Researcher: The target is the Rop family plasmid primer RNA-binding protein from Enterobacteriaceae.

Target sequence: MTRQESAALNMAKFIRAQTLLLLERLEQMDLDEAAGCCEHLHYQAEALYAMLNAQIGEENACKSVNGCAIQCAAVRRGRGVGA

Starting binder sequence: SKASERLALKLIDEVDEKKNKILKKMKKKAAKLPRTKKNVKALRKELRERLKAVVAEHKKKAMGIKDKTIREQAIEFFEDLLDDGITEFMRALQ

Here is the predicted structure of the unmutated complex.
Amino acid sequence: MTRQESAALNMAKFIRAQTLLLLERLEQMDLDEAAGCCEHLHYQAEALYAMLNAQIGEENACKSVNGCAIQCAAVRRGRGVGA
Amino acid sequence: SKASERLALKLIDEVDEKKNKILKKMKKKAAKLPRTKKNVKALRKELRERLKAVVAEHKKKAMGIKDKTIREQAIEFFEDLLDDGITEFMRALQ
């Protein structure tokens, strides 16, 4: 996995995690309109992370015949396939 | 390095199994309650607390992984599984 690919995955992961935490905070503050907007944003961040994880993880698995087992597990989860 | 990979995968599988058991219980609990904003917030908070405990337990076990890079990847995967669980629960309650 290249440095750029790793950086993009980490940024997408961070965004997904932060939108989820922000949603919870907005709900605690009873800011319902903002929370609704943030929930939508979170689902988009989730979709982006899943897309990047599948595309980058799939590419790296194809490049390595004996690829990292942890990365293969991540690819399977992104596609919804169990072990 | 193969020993480190095997241990990391074992721990990841354990977290995933515990996450799924917790999700099943939380979904059953949610089915017994009115779907109000208060109840949804309380259930999501409980779910996060339960998942954080599983992740924390497995971070301790991950210290047994000798390869630092593999150890860090496993711990990161645990956090991903926690976020997966929260998001799956949110979708189930929609």
């Amino acid at each position: 996995m290249t440095r750029q690919e790793s950086a993009a995955l980490n940024m997408a992961k961070f965004i997904r995690a932060q939108t989820l935490l922000l949603l919870e905070r907005l709900e605690q503050m009873d800011l319902d309109e903002a929370a609704g907007c943030c929930e939508h944003l979170h689902y988009q961040a989730e979709a982006l992370y899943a897309m990047l994880n599948a595309q980058i993880g799939e590419e790296n698995a194809c490049k390595s015949v004996n690829g990292c087992a942890i990365q293969c597990a991540a690819v399977r989860r992104g596609r919804g396939v169990g072990a | 390095s193969k020993a480190s990979e095997r241990l990391a995968l074992k721990l990841i599988d354990e977290v995933d199994e515990k996450k799924n058991k917790i999700l099943k219980k939380m979904k059953k609990k949610a089915a017994k309650l009115p779907r109000t904003k208060k109840n949804v917030k309380a259930l999501r908070k409980e779910l996060r607390e339960r998942l954080k405990a599983v992740v924390a337990e497995h971070k301790k076990k991950a210290m047994g992984i000798k390869d630092k890079t593999i150890r860090e990847q496993a711990i990161e995967f645990f956090e991903d599984l926690l976020d997966d669980g929260i998001t799956e629960f949110m979708r189930a309650l929609q």

Modeller: Every structure and outcome here is a computed prediction of the interface, and none is a laboratory measurement.

Researcher: The first round makes two edits in the binder's third helix, L81→Y and M90→K. How does it fare?

Modeller: It is far less likely to bind, by the model. Binder L81 only grazes target R77, but M90 nestles among target L20, L23, E39 and Y43. With both edits, the binder has no reliable placement. A charged lysine probably suits those leucines poorly, though the tyrosine may share the blame.

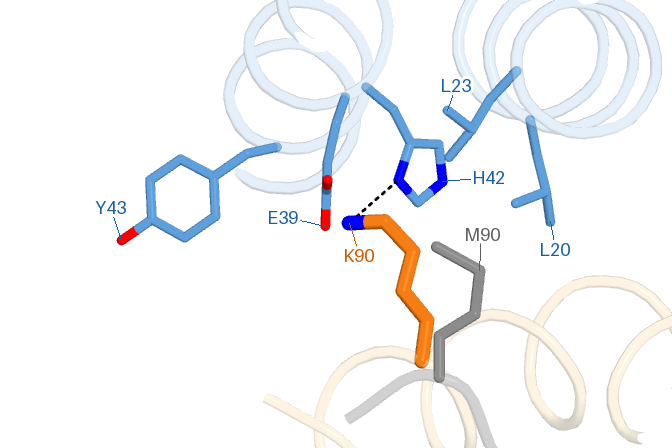
M90→K beside target L20, L23, E39, H42 and Y43, with the old side chain gray, the new one orange and the target's residues blue. In every panel, a dashed line is a polar contact in that particular model; some don't hold up in repeat predictions, and the text doesn't count them.

Researcher: Back on the starting design, what about R44→Y in the second helix?

Modeller: That is predicted to diminish binding sharply. Binder R44 forms a salt bridge, a pairing of opposite charges, with target E27. Tyrosine is neutral and cannot replace that bridge, and the model no longer settles on a bound arrangement. I infer that positive charge matters here.

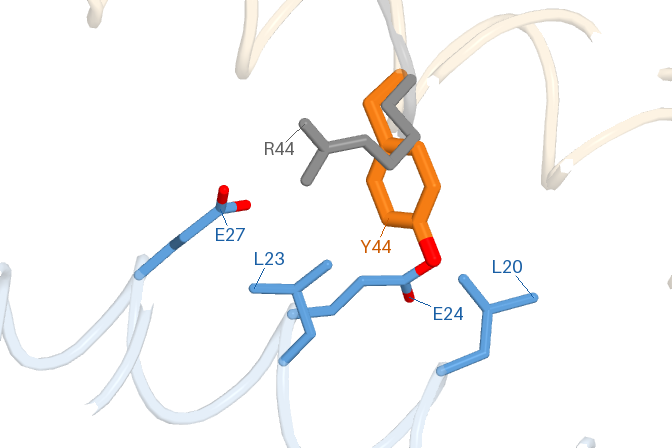
R44→Y laid onto the earlier design's pose, with target L20, L23, E24 and E27.

Researcher: And E5→H, near the beginning of the first helix?

Modeller: It comes out behind the starting design in the prediction. Binder E5 brushes target C68 and A69, and histidine adds only a faint touch on I70. Elsewhere, binder A8 loses its packing against target I70, while binder R48 gains some against target E24. These small shifts don't clearly explain the decline.

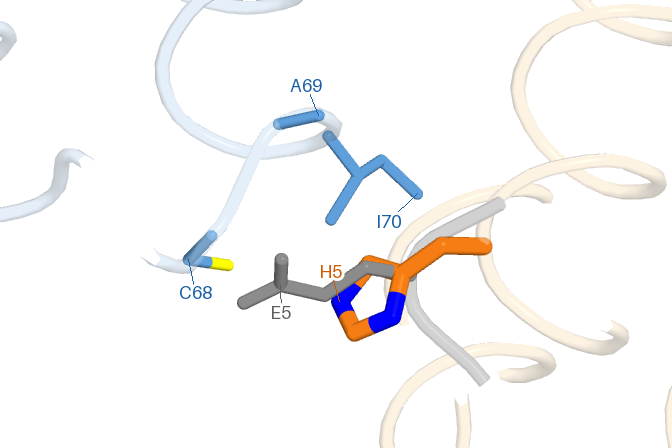
E5→H near target C68, A69 and I70.

Researcher: What does A74→D do in the third helix?

Modeller: It is expected to hurt, so the starting design remains the current lead. Alanine and aspartate both just skim target I70. Binder R48 again gains packing against target E24, but binder Q94 loses its hydrogen bond to target Y43. Aspartate is less favorable than alanine within a helix and a poor neighbor for isoleucine, either of which might contribute.

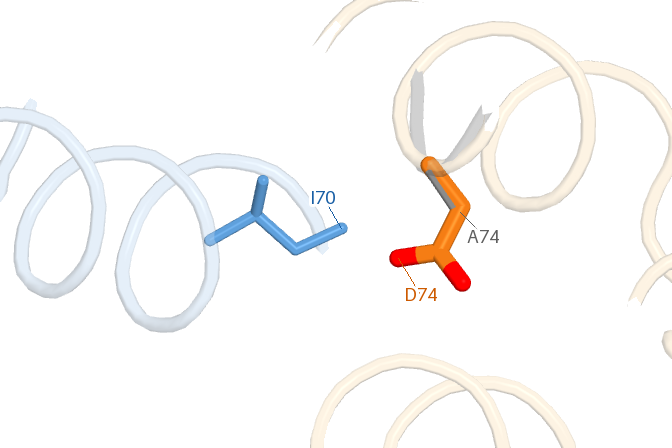
A74→D beside target I70.

Researcher: The next round tries M90→Y on its own.

Modeller: This comes out ahead in the prediction and becomes the current lead. Tyrosine rests against target L23, giving up methionine's contacts with L20, E39 and Y43. Meanwhile, binder R44 gains a salt bridge to target E39, and binder R48 bridges to target E27 and presses against E24.

Some contacts lapse, including binder K41's packing with target E27, F77's with target A73 and Q94's hydrogen bond to target Y43. The benefit may lie in the added charge pairing along the second helix, with the ring keeping a nonpolar contact at 90.

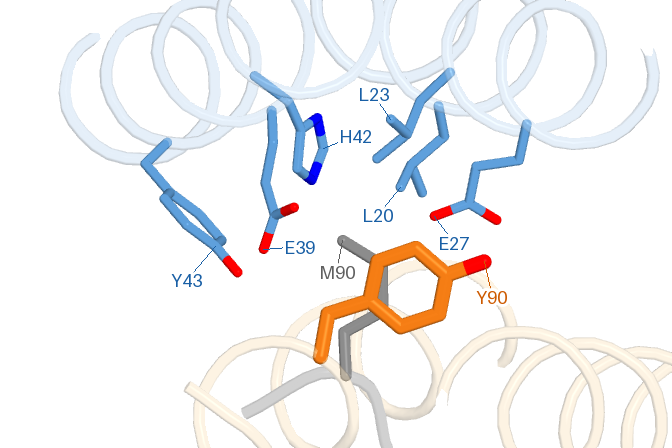
M90→Y among target L20, L23, E27, E39, H42 and Y43.

Researcher: With Y90 in place, how do K52→R and D83→V do together?

Modeller: They are predicted to boost binding, and both carry forward. Binder R52 keeps the salt bridge that lysine makes with target E24. In the third helix, D83 lies against target L20, whereas valine reaches R16, A17 and L20. Binder K41 also regains packing and a backbone hydrogen bond with target E27, and binder D80 bridges to target R16.

A nonpolar valine plausibly suits alanine and leucine better than a charged aspartate does, but this round cannot separate its effect from the arginine's.

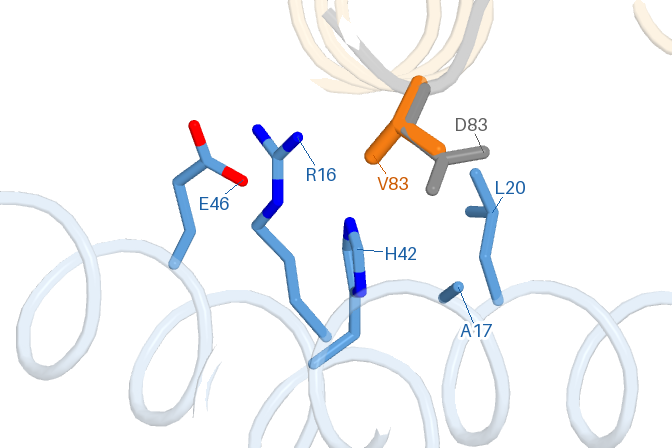
D83→V with target R16, A17, L20, H42 and E46.

Researcher: What happens with M63→Q in the second helix?

Modeller: Predicted binding is about the same, and the edit is not kept. Neither side chain has a lasting contact with the target, which probably explains why a more polar residue matters so little. Binder L9 slips off target I70 at no evident cost.

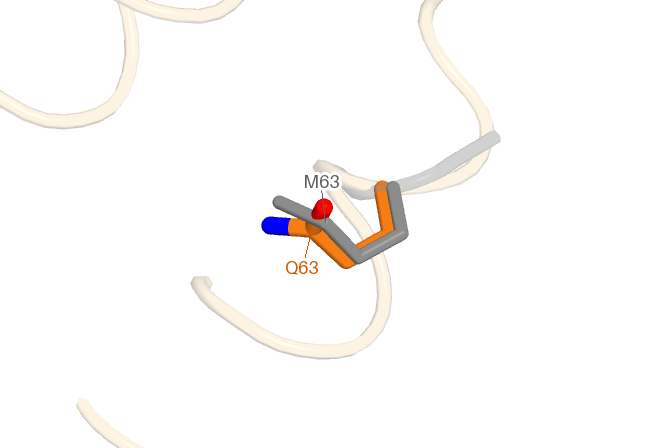
M63→Q, with no target residue close enough to be drawn.

Researcher: Then Y90→W with Q94→N, at the binder's tail end?

Modeller: That pair falls far behind the current lead in the prediction. Tryptophan lies against target L20 and L23, as tyrosine does in the current lead. At 94, glutamine's packing against target Y43 gives way to a hydrogen bond from the shorter asparagine. The contacts don't account for so large a drop. The bigger ring may fit awkwardly, but neither edit is isolated.

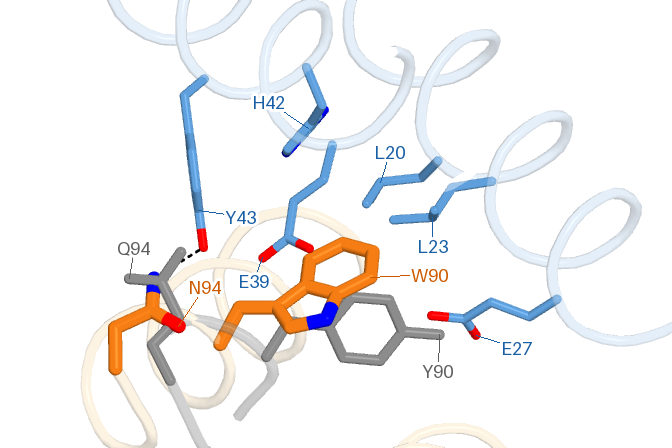
Y90→W and Q94→N with target L20, L23, E27, E39, H42 and Y43.

Researcher: How about K21→E in the first helix and E72→A in the third?

Modeller: The model sees little difference, so the current lead stands. Neither position engages the target steadily, before or after, so these charge changes seem to fall outside the interface. Binder K41 loses its packing and hydrogen bond with target E27, suggesting that those particular contacts are dispensable.

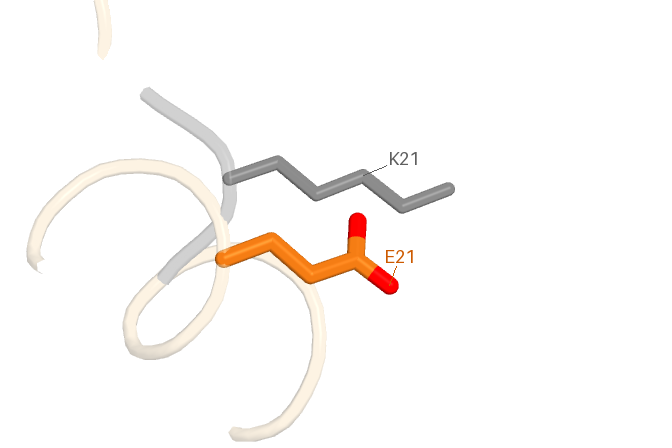
K21→E, with no target residue near enough to show.

Researcher: This round combines K41→D and R52→K, both in the second helix.

Modeller: It is expected to hurt badly. Binder K41 forms salt bridges with target D30 and D32, besides its contacts with E27. Aspartate loses all of these and puts a negative charge close to D30. Binder K52 still pairs with target E24, and a new bridge from binder K37 to target D30 does not rescue the design. Charge repulsion at 41 is the likelier cause, although the edits come together.

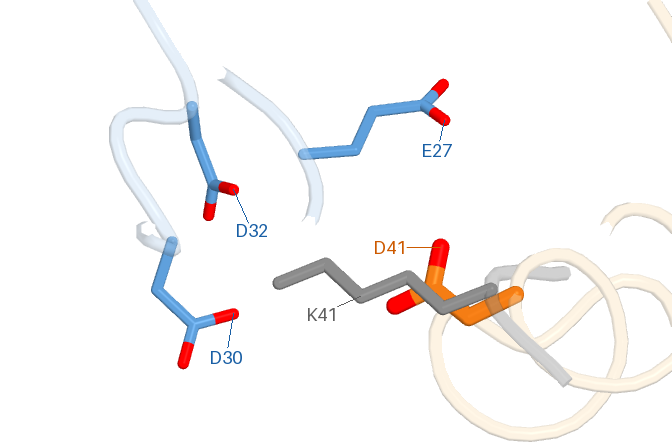
K41→D facing target E27, D30 and D32.

Researcher: What about I86→F in the third helix?

Modeller: It comes out level in the prediction and is not carried forward. Isoleucine and phenylalanine both sit against target L20, and binder K41's hydrogen bond to the target's E27 backbone drops away. The position seems to accept either nonpolar shape, with no reward for the extra bulk.

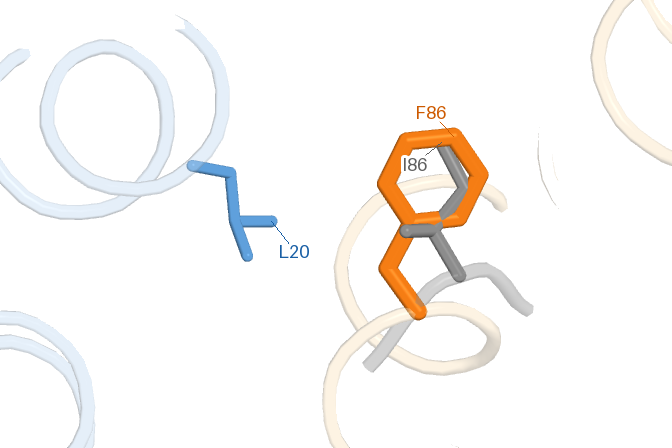
I86→F beside target L20.

Researcher: And Y90→N alone?

Modeller: The design is much less likely to bind, by the model. Tyrosine covers target L20 and L23, while with asparagine no dependable complex emerges. A short polar side chain presumably cannot cover those leucines. This single edit points to a need for substantial nonpolar surface at 90, which also fits the earlier result with lysine.

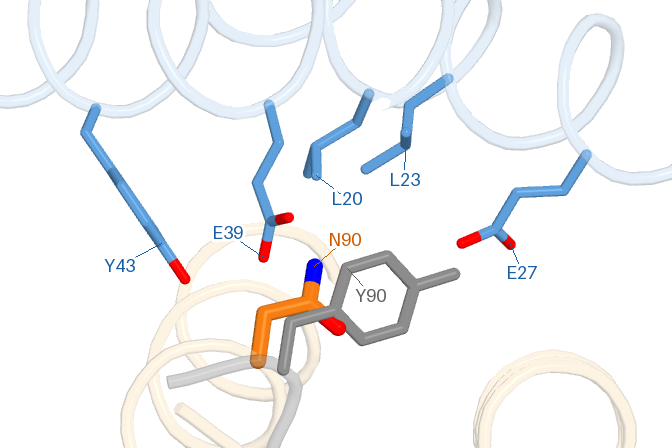
Y90→N with target L20, L23, E27, E39 and Y43.

Researcher: In the first helix, what does A8→G do?

Modeller: It leaves predicted binding essentially unchanged, and alanine stays. Binder A8 has only a glancing contact with target I70, as does glycine, and binder I12 now leans against that residue. Glycine usually makes a helix less stable, but no penalty shows here.

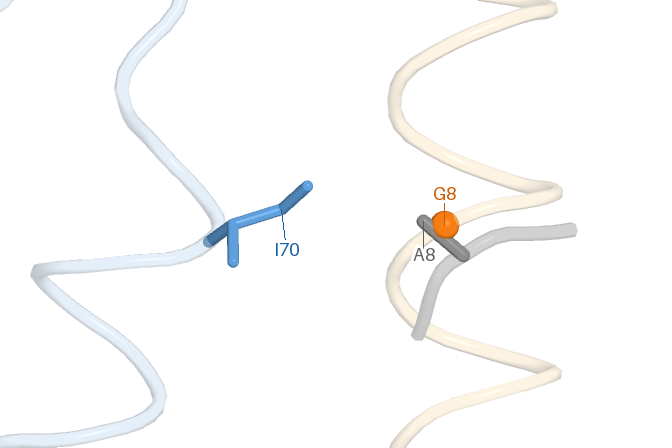
A8→G near target I70.

Researcher: What if the edits are A8→I and, in the third helix, D80→N?

Modeller: The prediction is roughly a tie, so neither is kept. Isoleucine makes firmer contact with target I70, while binder L9 lets go of it and binder D16 settles against target R77. Binder D80 has salt bridges to target K13 and R16, whereas neutral asparagine only brushes those residues and Y49. Either the bridges matter little or the new packing offsets their loss.

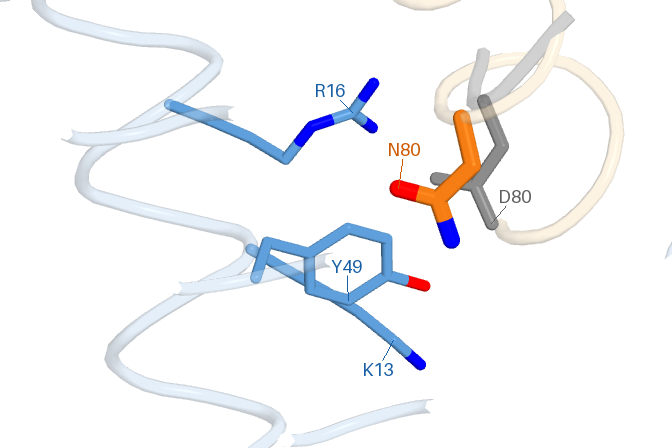
D80→N with target K13, R16 and Y49.

Researcher: Next is I12→M in the first helix with E76→R in the third.

Modeller: These are expected neither to help nor to hurt appreciably, and the current lead is unchanged. Binder I12 skims target I70 and R77, while the longer methionine lies against I70, A73 and A74. Binder D16 again meets target R77. At 76, arginine gives up glutamate's salt bridge to target K13 and hardly reaches it. A gain and a loss may cancel, or both may be minor.

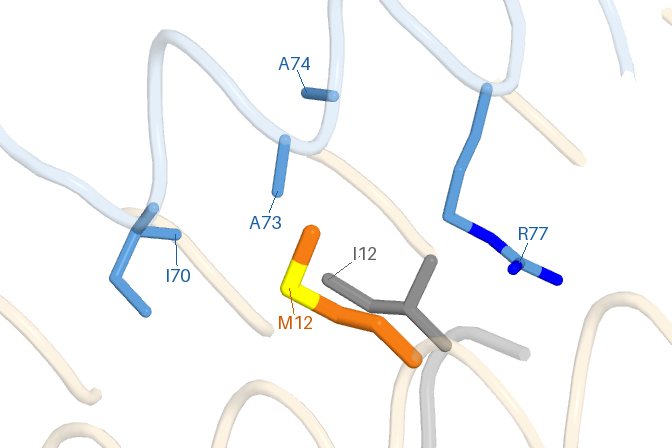
I12→M with target I70, A73, A74 and R77.

Researcher: How do L9→F and D80→W fare, in those same two helices?

Modeller: They are predicted to diminish binding and are dropped. Phenylalanine keeps leucine's contacts with target I70 and A73 and adds A69. Tryptophan spreads across target K13, R16, Y49 and G78, but forfeits aspartate's salt bridges. Binder K41 also loses hold of target E27.

Since the variant with N80 holds level, lost charge alone is an incomplete explanation. The bulk of either new ring may be unwelcome, despite the broader contact.

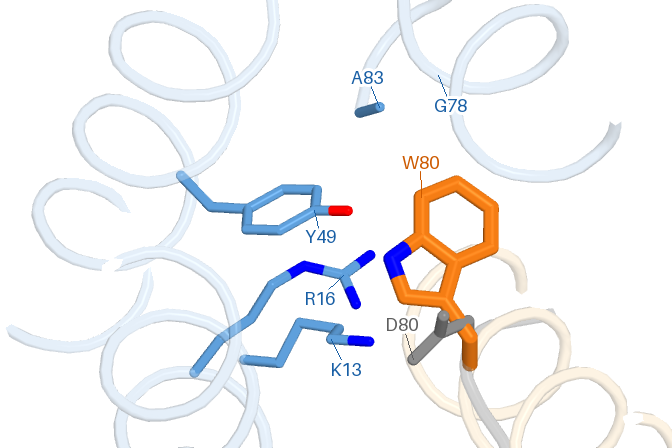
D80→W with target K13, R16, Y49, G78 and A83.

Researcher: What about L47→F in the second helix together with Y90→M?

Modeller: This design is more likely to bind, by the model, and becomes the current lead. Neither leucine nor phenylalanine at 47 has a persistent target contact. Methionine at 90 keeps tyrosine's contacts with target L20 and L23 and extends to E39 and Y43. Binder Q94 regains its hydrogen bond to target Y43, while binder D13's bridge to target R77 and K41's hydrogen bond to target E27 disappear.

Tyrosine beats methionine in the starting design, so methionine is not simply superior. Its fit may depend on R52 and V83, or F47 may help indirectly by adjusting the binder's own packing.

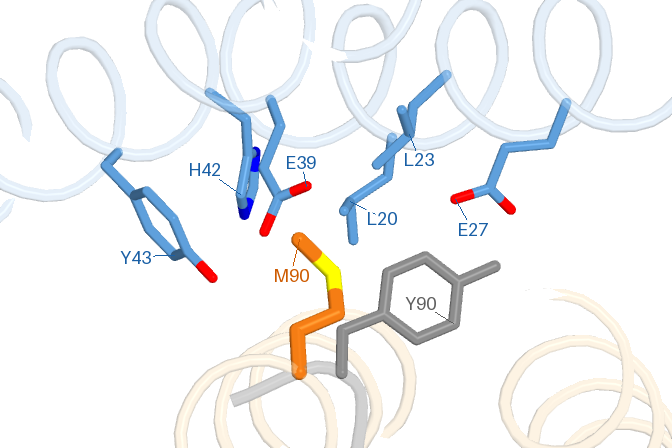
Y90→M among target L20, L23, E27, E39, H42 and Y43.

Researcher: Which design is best overall?

Modeller: That last one, which carries L47→F, K52→R and D83→V, with the original methionine restored at 90. It comes out far ahead of the start in the prediction, and its modelled interface is confident.

Final binder sequence: SKASERLALKLIDEVDEKKNKILKKMKKKAAKLPRTKKNVKALRKEFRERLRAVVAEHKKKAMGIKDKTIREQAIEFFEDLLVDGITEFMRALQ

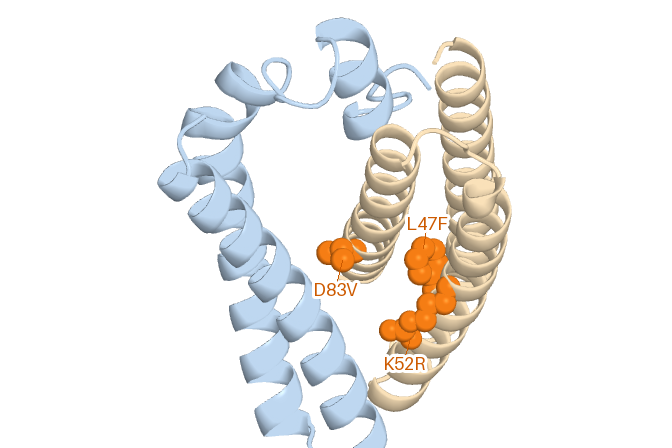
The whole final complex, with the target pale blue, the binder pale orange and the side chains that differ from the start as orange spheres.

Researcher: So what does this target want from a binder?

Modeller: The predictions favor positive side chains along the binder's second helix, where K37, K41, R44, R48 and R52 face the acidic surface formed by target E24, E27, D30, D32 and E39. They also favor nonpolar side chains on the third helix, where V83, I86 and M90 cover target A17, L20 and L23. Methionine or tyrosine suits 90, and isoleucine or phenylalanine suits 86.

Around that patch, binder D84 pairs with target R16, T87 hydrogen bonds to target H42, and R91 and Q94 meet target Y43, though none is edited alone. Binder E76 and D80 pair with target K13 but appear more negotiable, and extra first-helix packing near target I70 brings no net predicted gain in the combinations tried.

The predictions argue against removing the positive charge at 44, placing a small polar residue at 90 or putting aspartate at 74 or histidine at 5. From paired edits, they also caution against an acid at 41, lysine at 90 and tryptophan at 80 or 90.